Researcher: An arginine stands out on the target's helical face, reached by several strands of a 91-residue minibinder. The target is the mRNA interferase RelE/StbE from Bacillales.

Target sequence: MEKIDQINELLEPFNVIVYFSKESFDDLSSYDKNQQEKIIALIIRRGMTGPLIKPQGIGEPLRDELKGFTKIKPKNMALRIVYRPVIHDKIIRMEIIAIGPRDKEKVYRLAAKRLQSFDQ

Starting binder: MSEGMFELLLEFKIYDEKGKPLYVGVFLYRDEDGKIYFFVAFQGEDGEEVDEPDFEDVDAFVEQQAKIFELDEESKKKLKEKLEELAKKYQ

Modeller: That is target Arg45. All the structures and outcomes here are computed, and none is measured.

Researcher: In your opinion, does E32N push affinity up or down?

Modeller: Down, by prediction. Binder Glu32, in a loop, forms a salt bridge with target Lys33. Neutral asparagine finds no lasting contact, so the missing charge probably explains the loss.

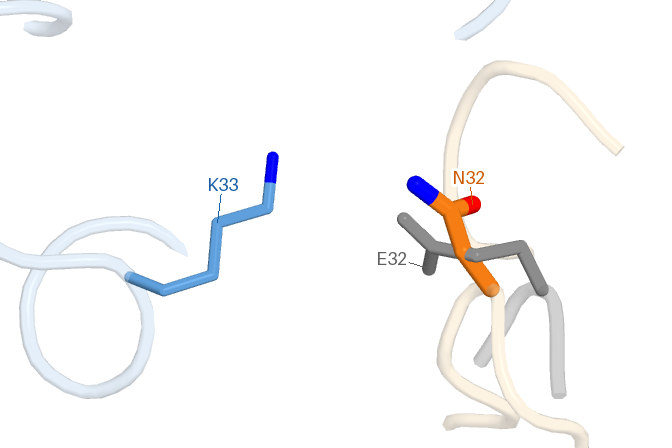
E32N beside target Lys33, with the old side chain gray, the new one orange and target residues blue. Each close-up shows one of several predicted models, with close polar atoms joined by dashes; the text counts only contacts that most of the models share.

Researcher: True or false: G4K changes binding very little.

Modeller: False; predicted binding deteriorates. The backbone of binder loop residue Gly4 hydrogen-bonds to target Gln6, which lysine only grazes. Binder Met5 takes over that bond, but the salt bridge to target Lys33 and a backbone bond to target Asn76 disappear. The loop may need glycine's flexibility.

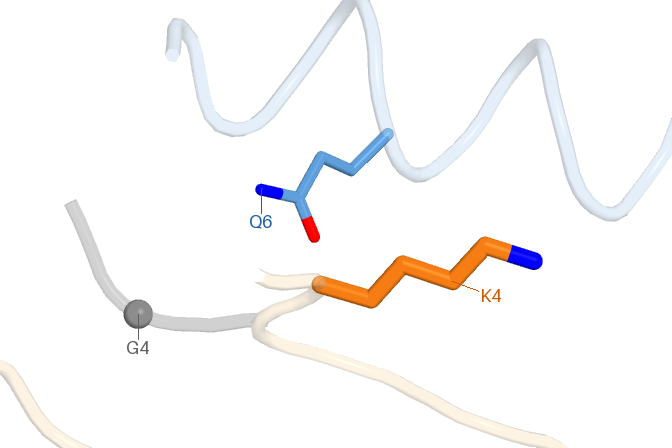
G4K near target Gln6, with the old binder laid onto the new pose.

Researcher: Would you classify E3D as affinity-enhancing, affinity-reducing or neutral?

Modeller: Neutral in the predictions, so it is not kept. Either acid in this binder loop rests against target Glu2. The shorter aspartate sits close to that like charge, but preserves much the same chemistry.

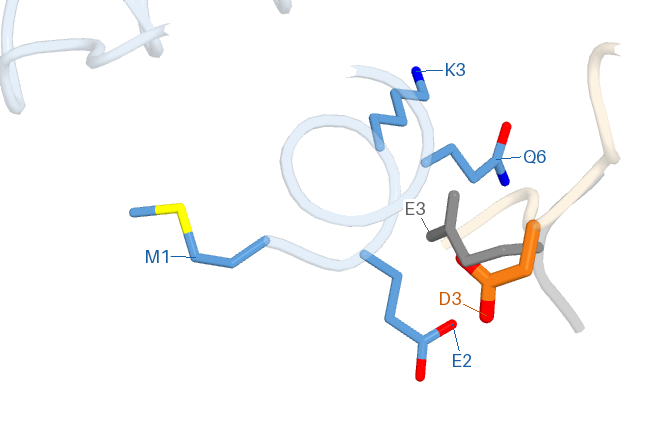
E3D with target Met1, Glu2, Lys3 and Gln6.

Researcher: Is binding impaired by F69Y?

Modeller: Yes, it is predicted to be. Phe69, on the binder's helix, lies against target Lys75, and tyrosine loses that contact. Its hydroxyl may fit poorly there, though contacts also shift elsewhere.

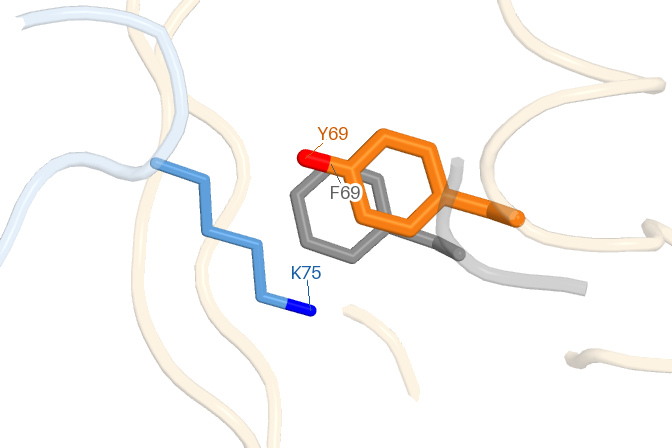
F69Y beside target Lys75.

Researcher: Is D31L favourable or unfavourable for binding?

Modeller: Unfavourable, as modelled. Neither residue at this position in the binder's second strand holds a target contact, so there is no direct explanation. Neighbouring binder Glu32 loses its salt bridge and the fourth strand loses contacts, suggesting an indirect effect.

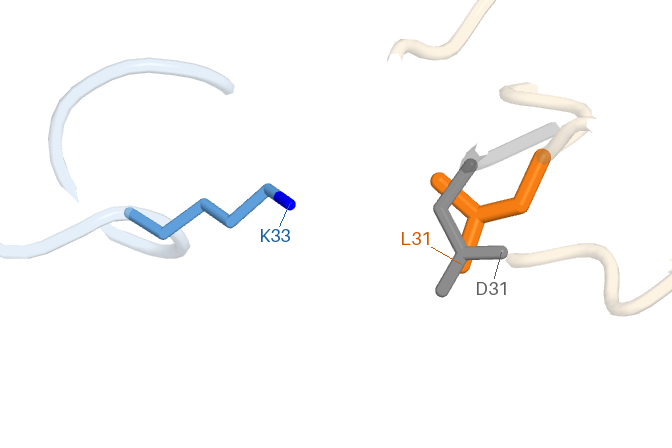
D31L with target Lys33.

Researcher: Does E32W reduce affinity?

Modeller: Yes, it reduces predicted affinity. Tryptophan gives up the salt bridge to target Lys33 and settles against nothing on the target. As with asparagine, the likely cost is the charge, and bulk does not make up for it.

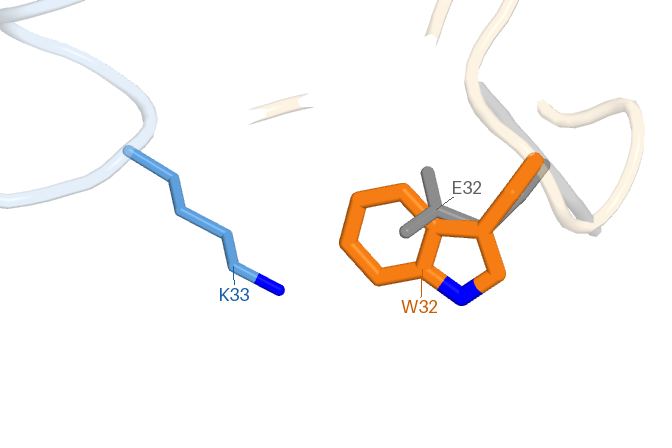
E32W beside target Lys33.

Researcher: Which way does G47P push affinity?

Modeller: Far down, the predictions say. Gly47, in the binder's fourth strand, only brushes target Lys75, and the variant cannot be placed reliably on the target. Proline restricts the backbone and lacks an amide hydrogen, so it may distort the strand where binder Glu48 pairs with the target's backbone.

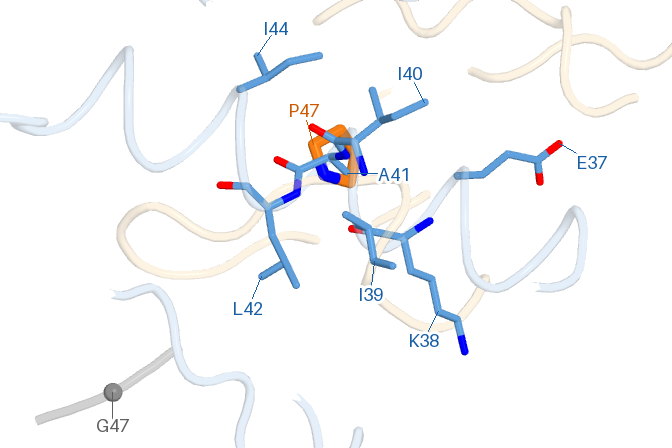
G47P laid onto the earlier design's pose, with target residues including Lys38, Ala41 and Leu42.

Researcher: True or false: V50K makes little difference to binding.

Modeller: False; computed binding deteriorates sharply. Binder Val50, also in the fourth strand, nestles against target Lys38 and Leu42, while its backbone bonds to target Asn76. No dependable binding arrangement emerges with lysine. A long, positive side chain probably suits neither the nonpolar packing nor the target's nearby lysine.

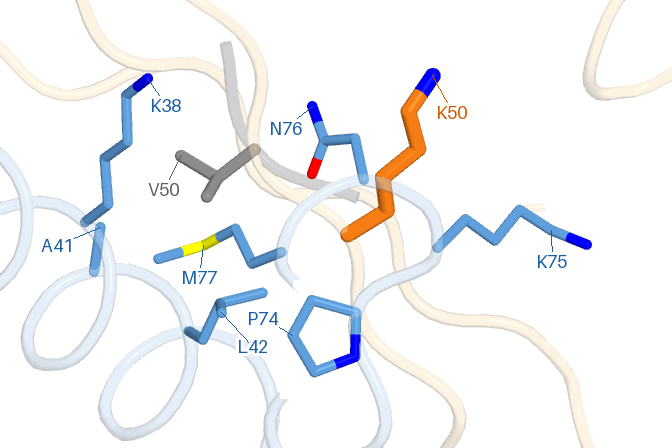
V50K laid onto the earlier design's pose, with target Lys38, Leu42, Asn76 and Met77.

Researcher: How would you classify F6N?

Modeller: As strongly affinity-reducing, by prediction. Phe6, in the binder's first strand, covers target Glu37 and Ile40. With asparagine the binder's placement becomes uncertain, plausibly because a small polar group cannot replace the ring's broad nonpolar surface.

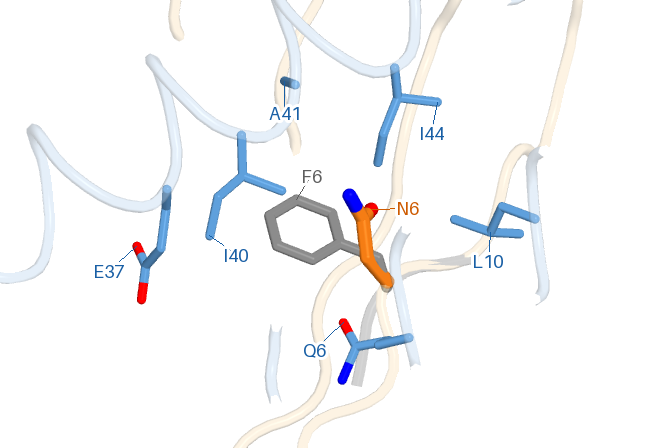
F6N laid onto the earlier design's pose, with target Glu37, Ile40, Ala41 and Ile44.

Researcher: Is binding impaired by E52D?

Modeller: Yes, modelled binding is impaired. Binder loop residue Glu52 hydrogen-bonds to target Asn34, whereas the shorter aspartate forms a salt bridge with target Lys38. Binder Tyr29 also loses its hydrogen bond to target Glu37. The new contacts apparently do not repay those losses.

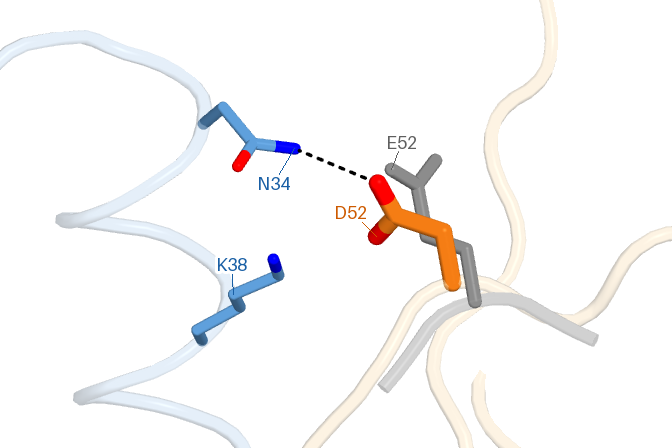
E52D with target Asn34 and Lys38.

Researcher: And is E52K favourable or unfavourable?

Modeller: Unfavourable in the predictions. Lysine keeps the hydrogen bond to target Asn34, but binder Glu48 comes away from target Leu42. Positive charge near target Lys38 might contribute in this design, though the contacts leave the cause unclear.

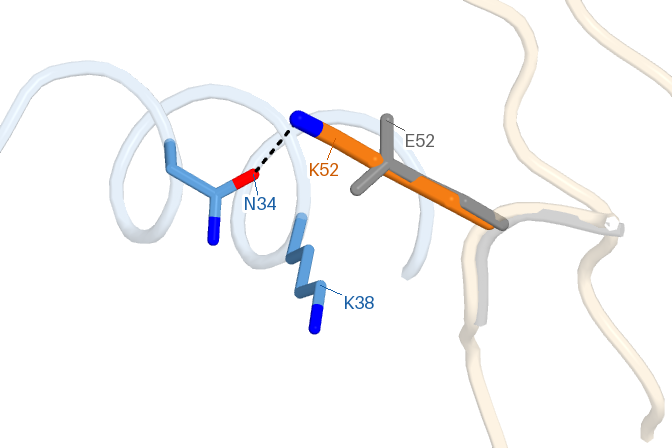
E52K with target Asn34 and Lys38.

Researcher: Does F27W reduce affinity?

Modeller: Yes, expected affinity falls greatly. Phe27, in the binder's second strand, sits against target Ala41 and Ile44. Tryptophan yields no trustworthy complex, which suggests that this nonpolar patch has no room for the larger ring system.

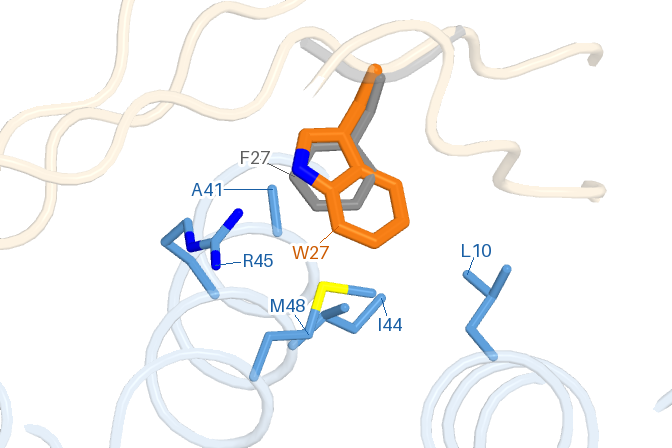
F27W laid onto the earlier design's pose, with target Ala41, Ile44, Arg45 and Met48.

Researcher: Do you expect F69M to push affinity up or down?

Modeller: Up, by prediction, and it replaces the starting binder as the best design so far. Methionine keeps the contact with target Lys75 that tyrosine lost, and its flexible chain may follow the lysine's hydrocarbon stem better than a ring does. Binder Glu49 now bonds to the backbone of target Asn76, while other contacts drop away, so the explanation is tentative.

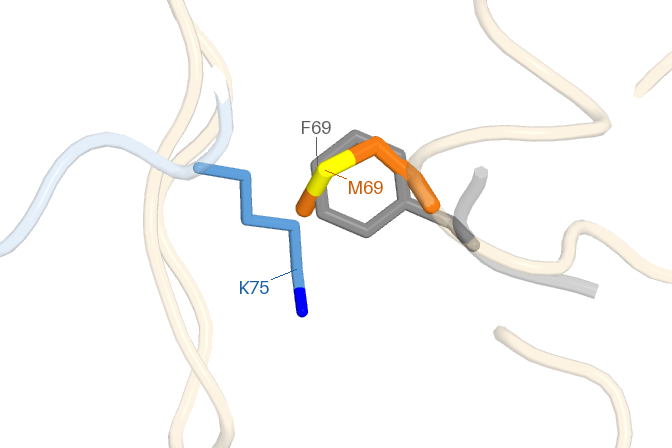
F69M beside target Lys75.

Researcher: True or false: adding E52K to that design changes binding very little.

Modeller: False; predicted binding deteriorates. Lysine retains the bond to target Asn34 and adds a salt bridge with target Glu37. However, binder Asp46 loses a backbone bond to target Lys75, and binder Phe27 shifts from target Ala41 to Arg45. Those changes may outweigh the gain.

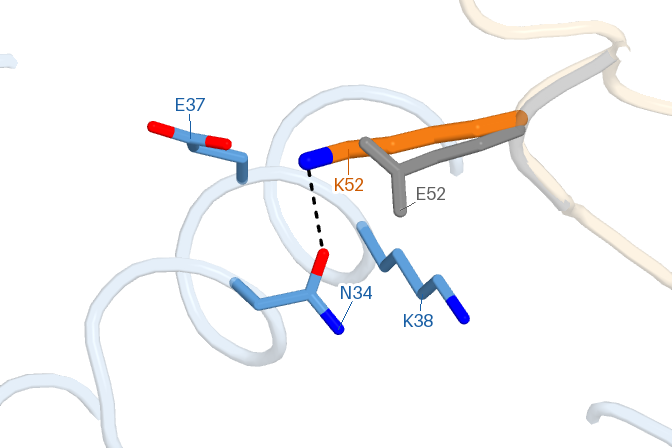
E52K with target Asn34, Glu37 and Lys38.

Researcher: Is V50S affinity-enhancing, affinity-reducing or neutral?

Modeller: Affinity-reducing, by a large computed margin. Serine still touches target Lys38 and Leu42, and even hydrogen-bonds to that lysine's backbone, though binder Asp46 loses its bond to target Lys75. Taken with V50K, this suggests that the position needs nonpolar bulk more than a polar partner.

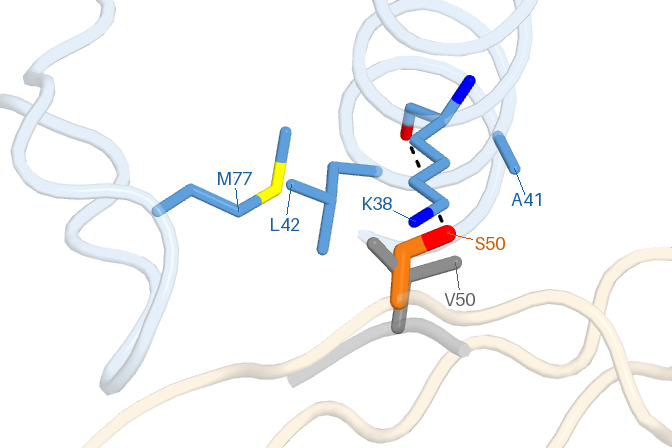
V50S with target Lys38, Ala41, Leu42 and Met77.

Researcher: Is binding impaired by A41I?

Modeller: Not at all; predicted binding is enhanced, and A41I joins F69M in the best design so far. Binder Ala41, in the third strand, touches only target Arg45. Isoleucine also reaches target Ala41 and Leu42, probably filling spare room against the helix. Binder Phe6 and Phe27 gain packing too, although some contacts go, including binder Gln43's hydrogen bond to target Arg46.

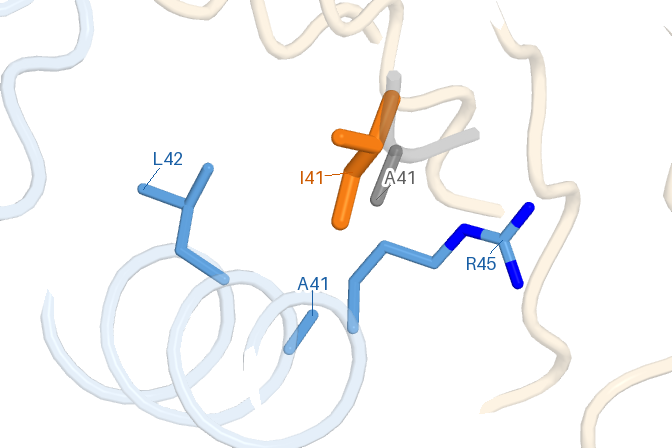
A41I with target Ala41, Leu42 and Arg45.

Researcher: Tell me whether E49Y is favourable or unfavourable.

Modeller: Favourable, as modelled, making F69M/A41I/E49Y the best design so far. Glu49, in the binder's fourth strand, lies against target Lys75 and Asn76. Tyrosine keeps that packing and adds a hydrogen bond to the lysine. A broad ring with a polar tip seems to suit this target loop, even without a negative charge.

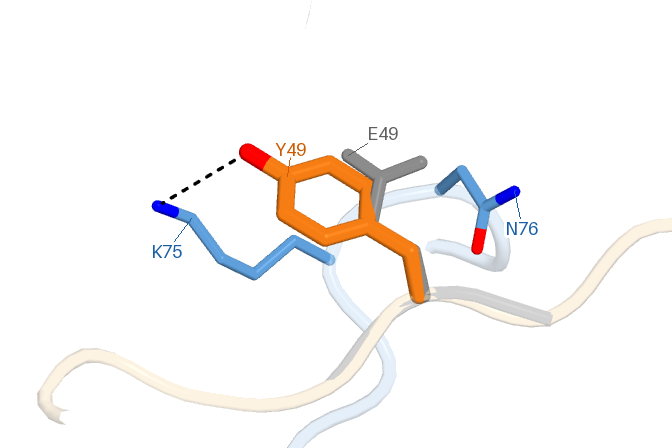
E49Y with target Lys75 and Asn76.

Researcher: Does L8V reduce affinity?

Modeller: Yes, it reduces computed affinity. Leu8, in the binder's first strand, meets target Met48, and so does valine. The shorter side chain may fit less snugly, but the contacts alone do not explain the drop.

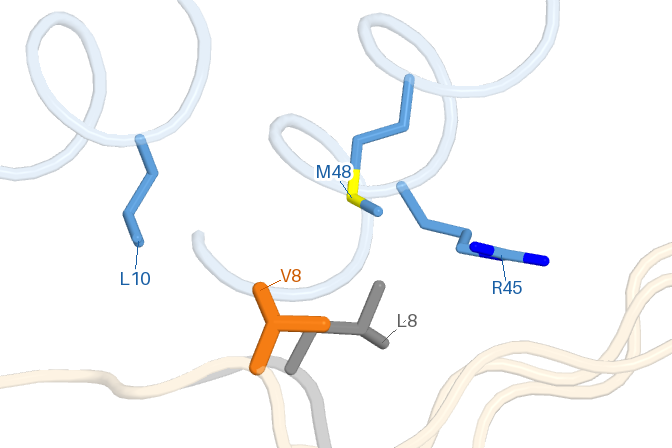
L8V with target Leu10, Arg45 and Met48.

Researcher: On top of F69M/A41I/E49Y, does E52K push affinity up or down?

Modeller: Neither direction, it seems from the predictions, so the replacement is not kept. Lysine holds the bond to target Asn34 and trades packing against target Lys38 for a salt bridge with target Glu37. Binder Glu32 loses its salt bridge and binder Tyr49 its hydrogen bond, so gains and losses may cancel. The effect of this replacement appears to depend on the surrounding design.

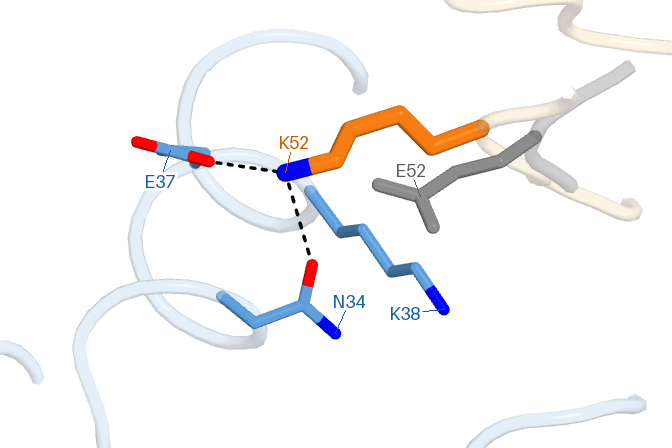
E52K with target Asn34, Glu37 and Lys38.

Researcher: Which design is best overall?

Modeller: F69M/A41I/E49Y, which is predicted to bind far better than the starting design, with a confidently modelled interface.

Final binder: MSEGMFELLLEFKIYDEKGKPLYVGVFLYRDEDGKIYFFVIFQGEDGEYVDEPDFEDVDAFVEQQAKIMELDEESKKKLKEKLEELAKKYQ

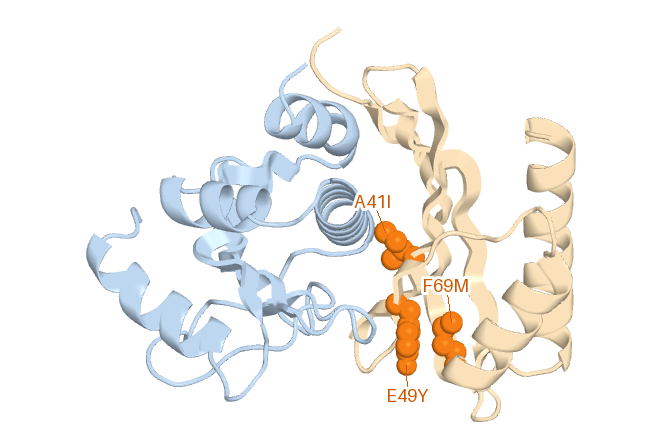
The whole final complex, with the target pale blue, the binder pale orange and the side chains changed by F69M/A41I/E49Y as orange spheres.

Researcher: What does this target want from a binder?

Modeller: The predictions favour a closely fitted nonpolar face against the target helix from Glu37 to Met48. On the binder, that means phenylalanine at positions 6 and 27, leucine at 8, isoleucine at 41 and valine at 50. Along the target loop around Lys75, they favour backbone pairing through binder Glu48, with glycine at 47, tyrosine at 49 and flexible methionine at 69. Acidic binder residues complete the modelled interface: Glu11, Glu32 and Glu48 pair with target Arg45, Lys33 and Arg46 respectively, though of these only Glu32 is tested by replacement.

The predictions weigh most heavily against polar side chains at binder positions 6 and 50, tryptophan at 27 and proline at 47. They also disfavour removing the acid at 31 or 32, shortening Leu8, and placing lysine at 4 or tyrosine at 69. At binder position 52, neither aspartate nor lysine improves on glutamate, even where a new salt bridge forms, so an added contact has to be judged together with what the rest of the interface gives up.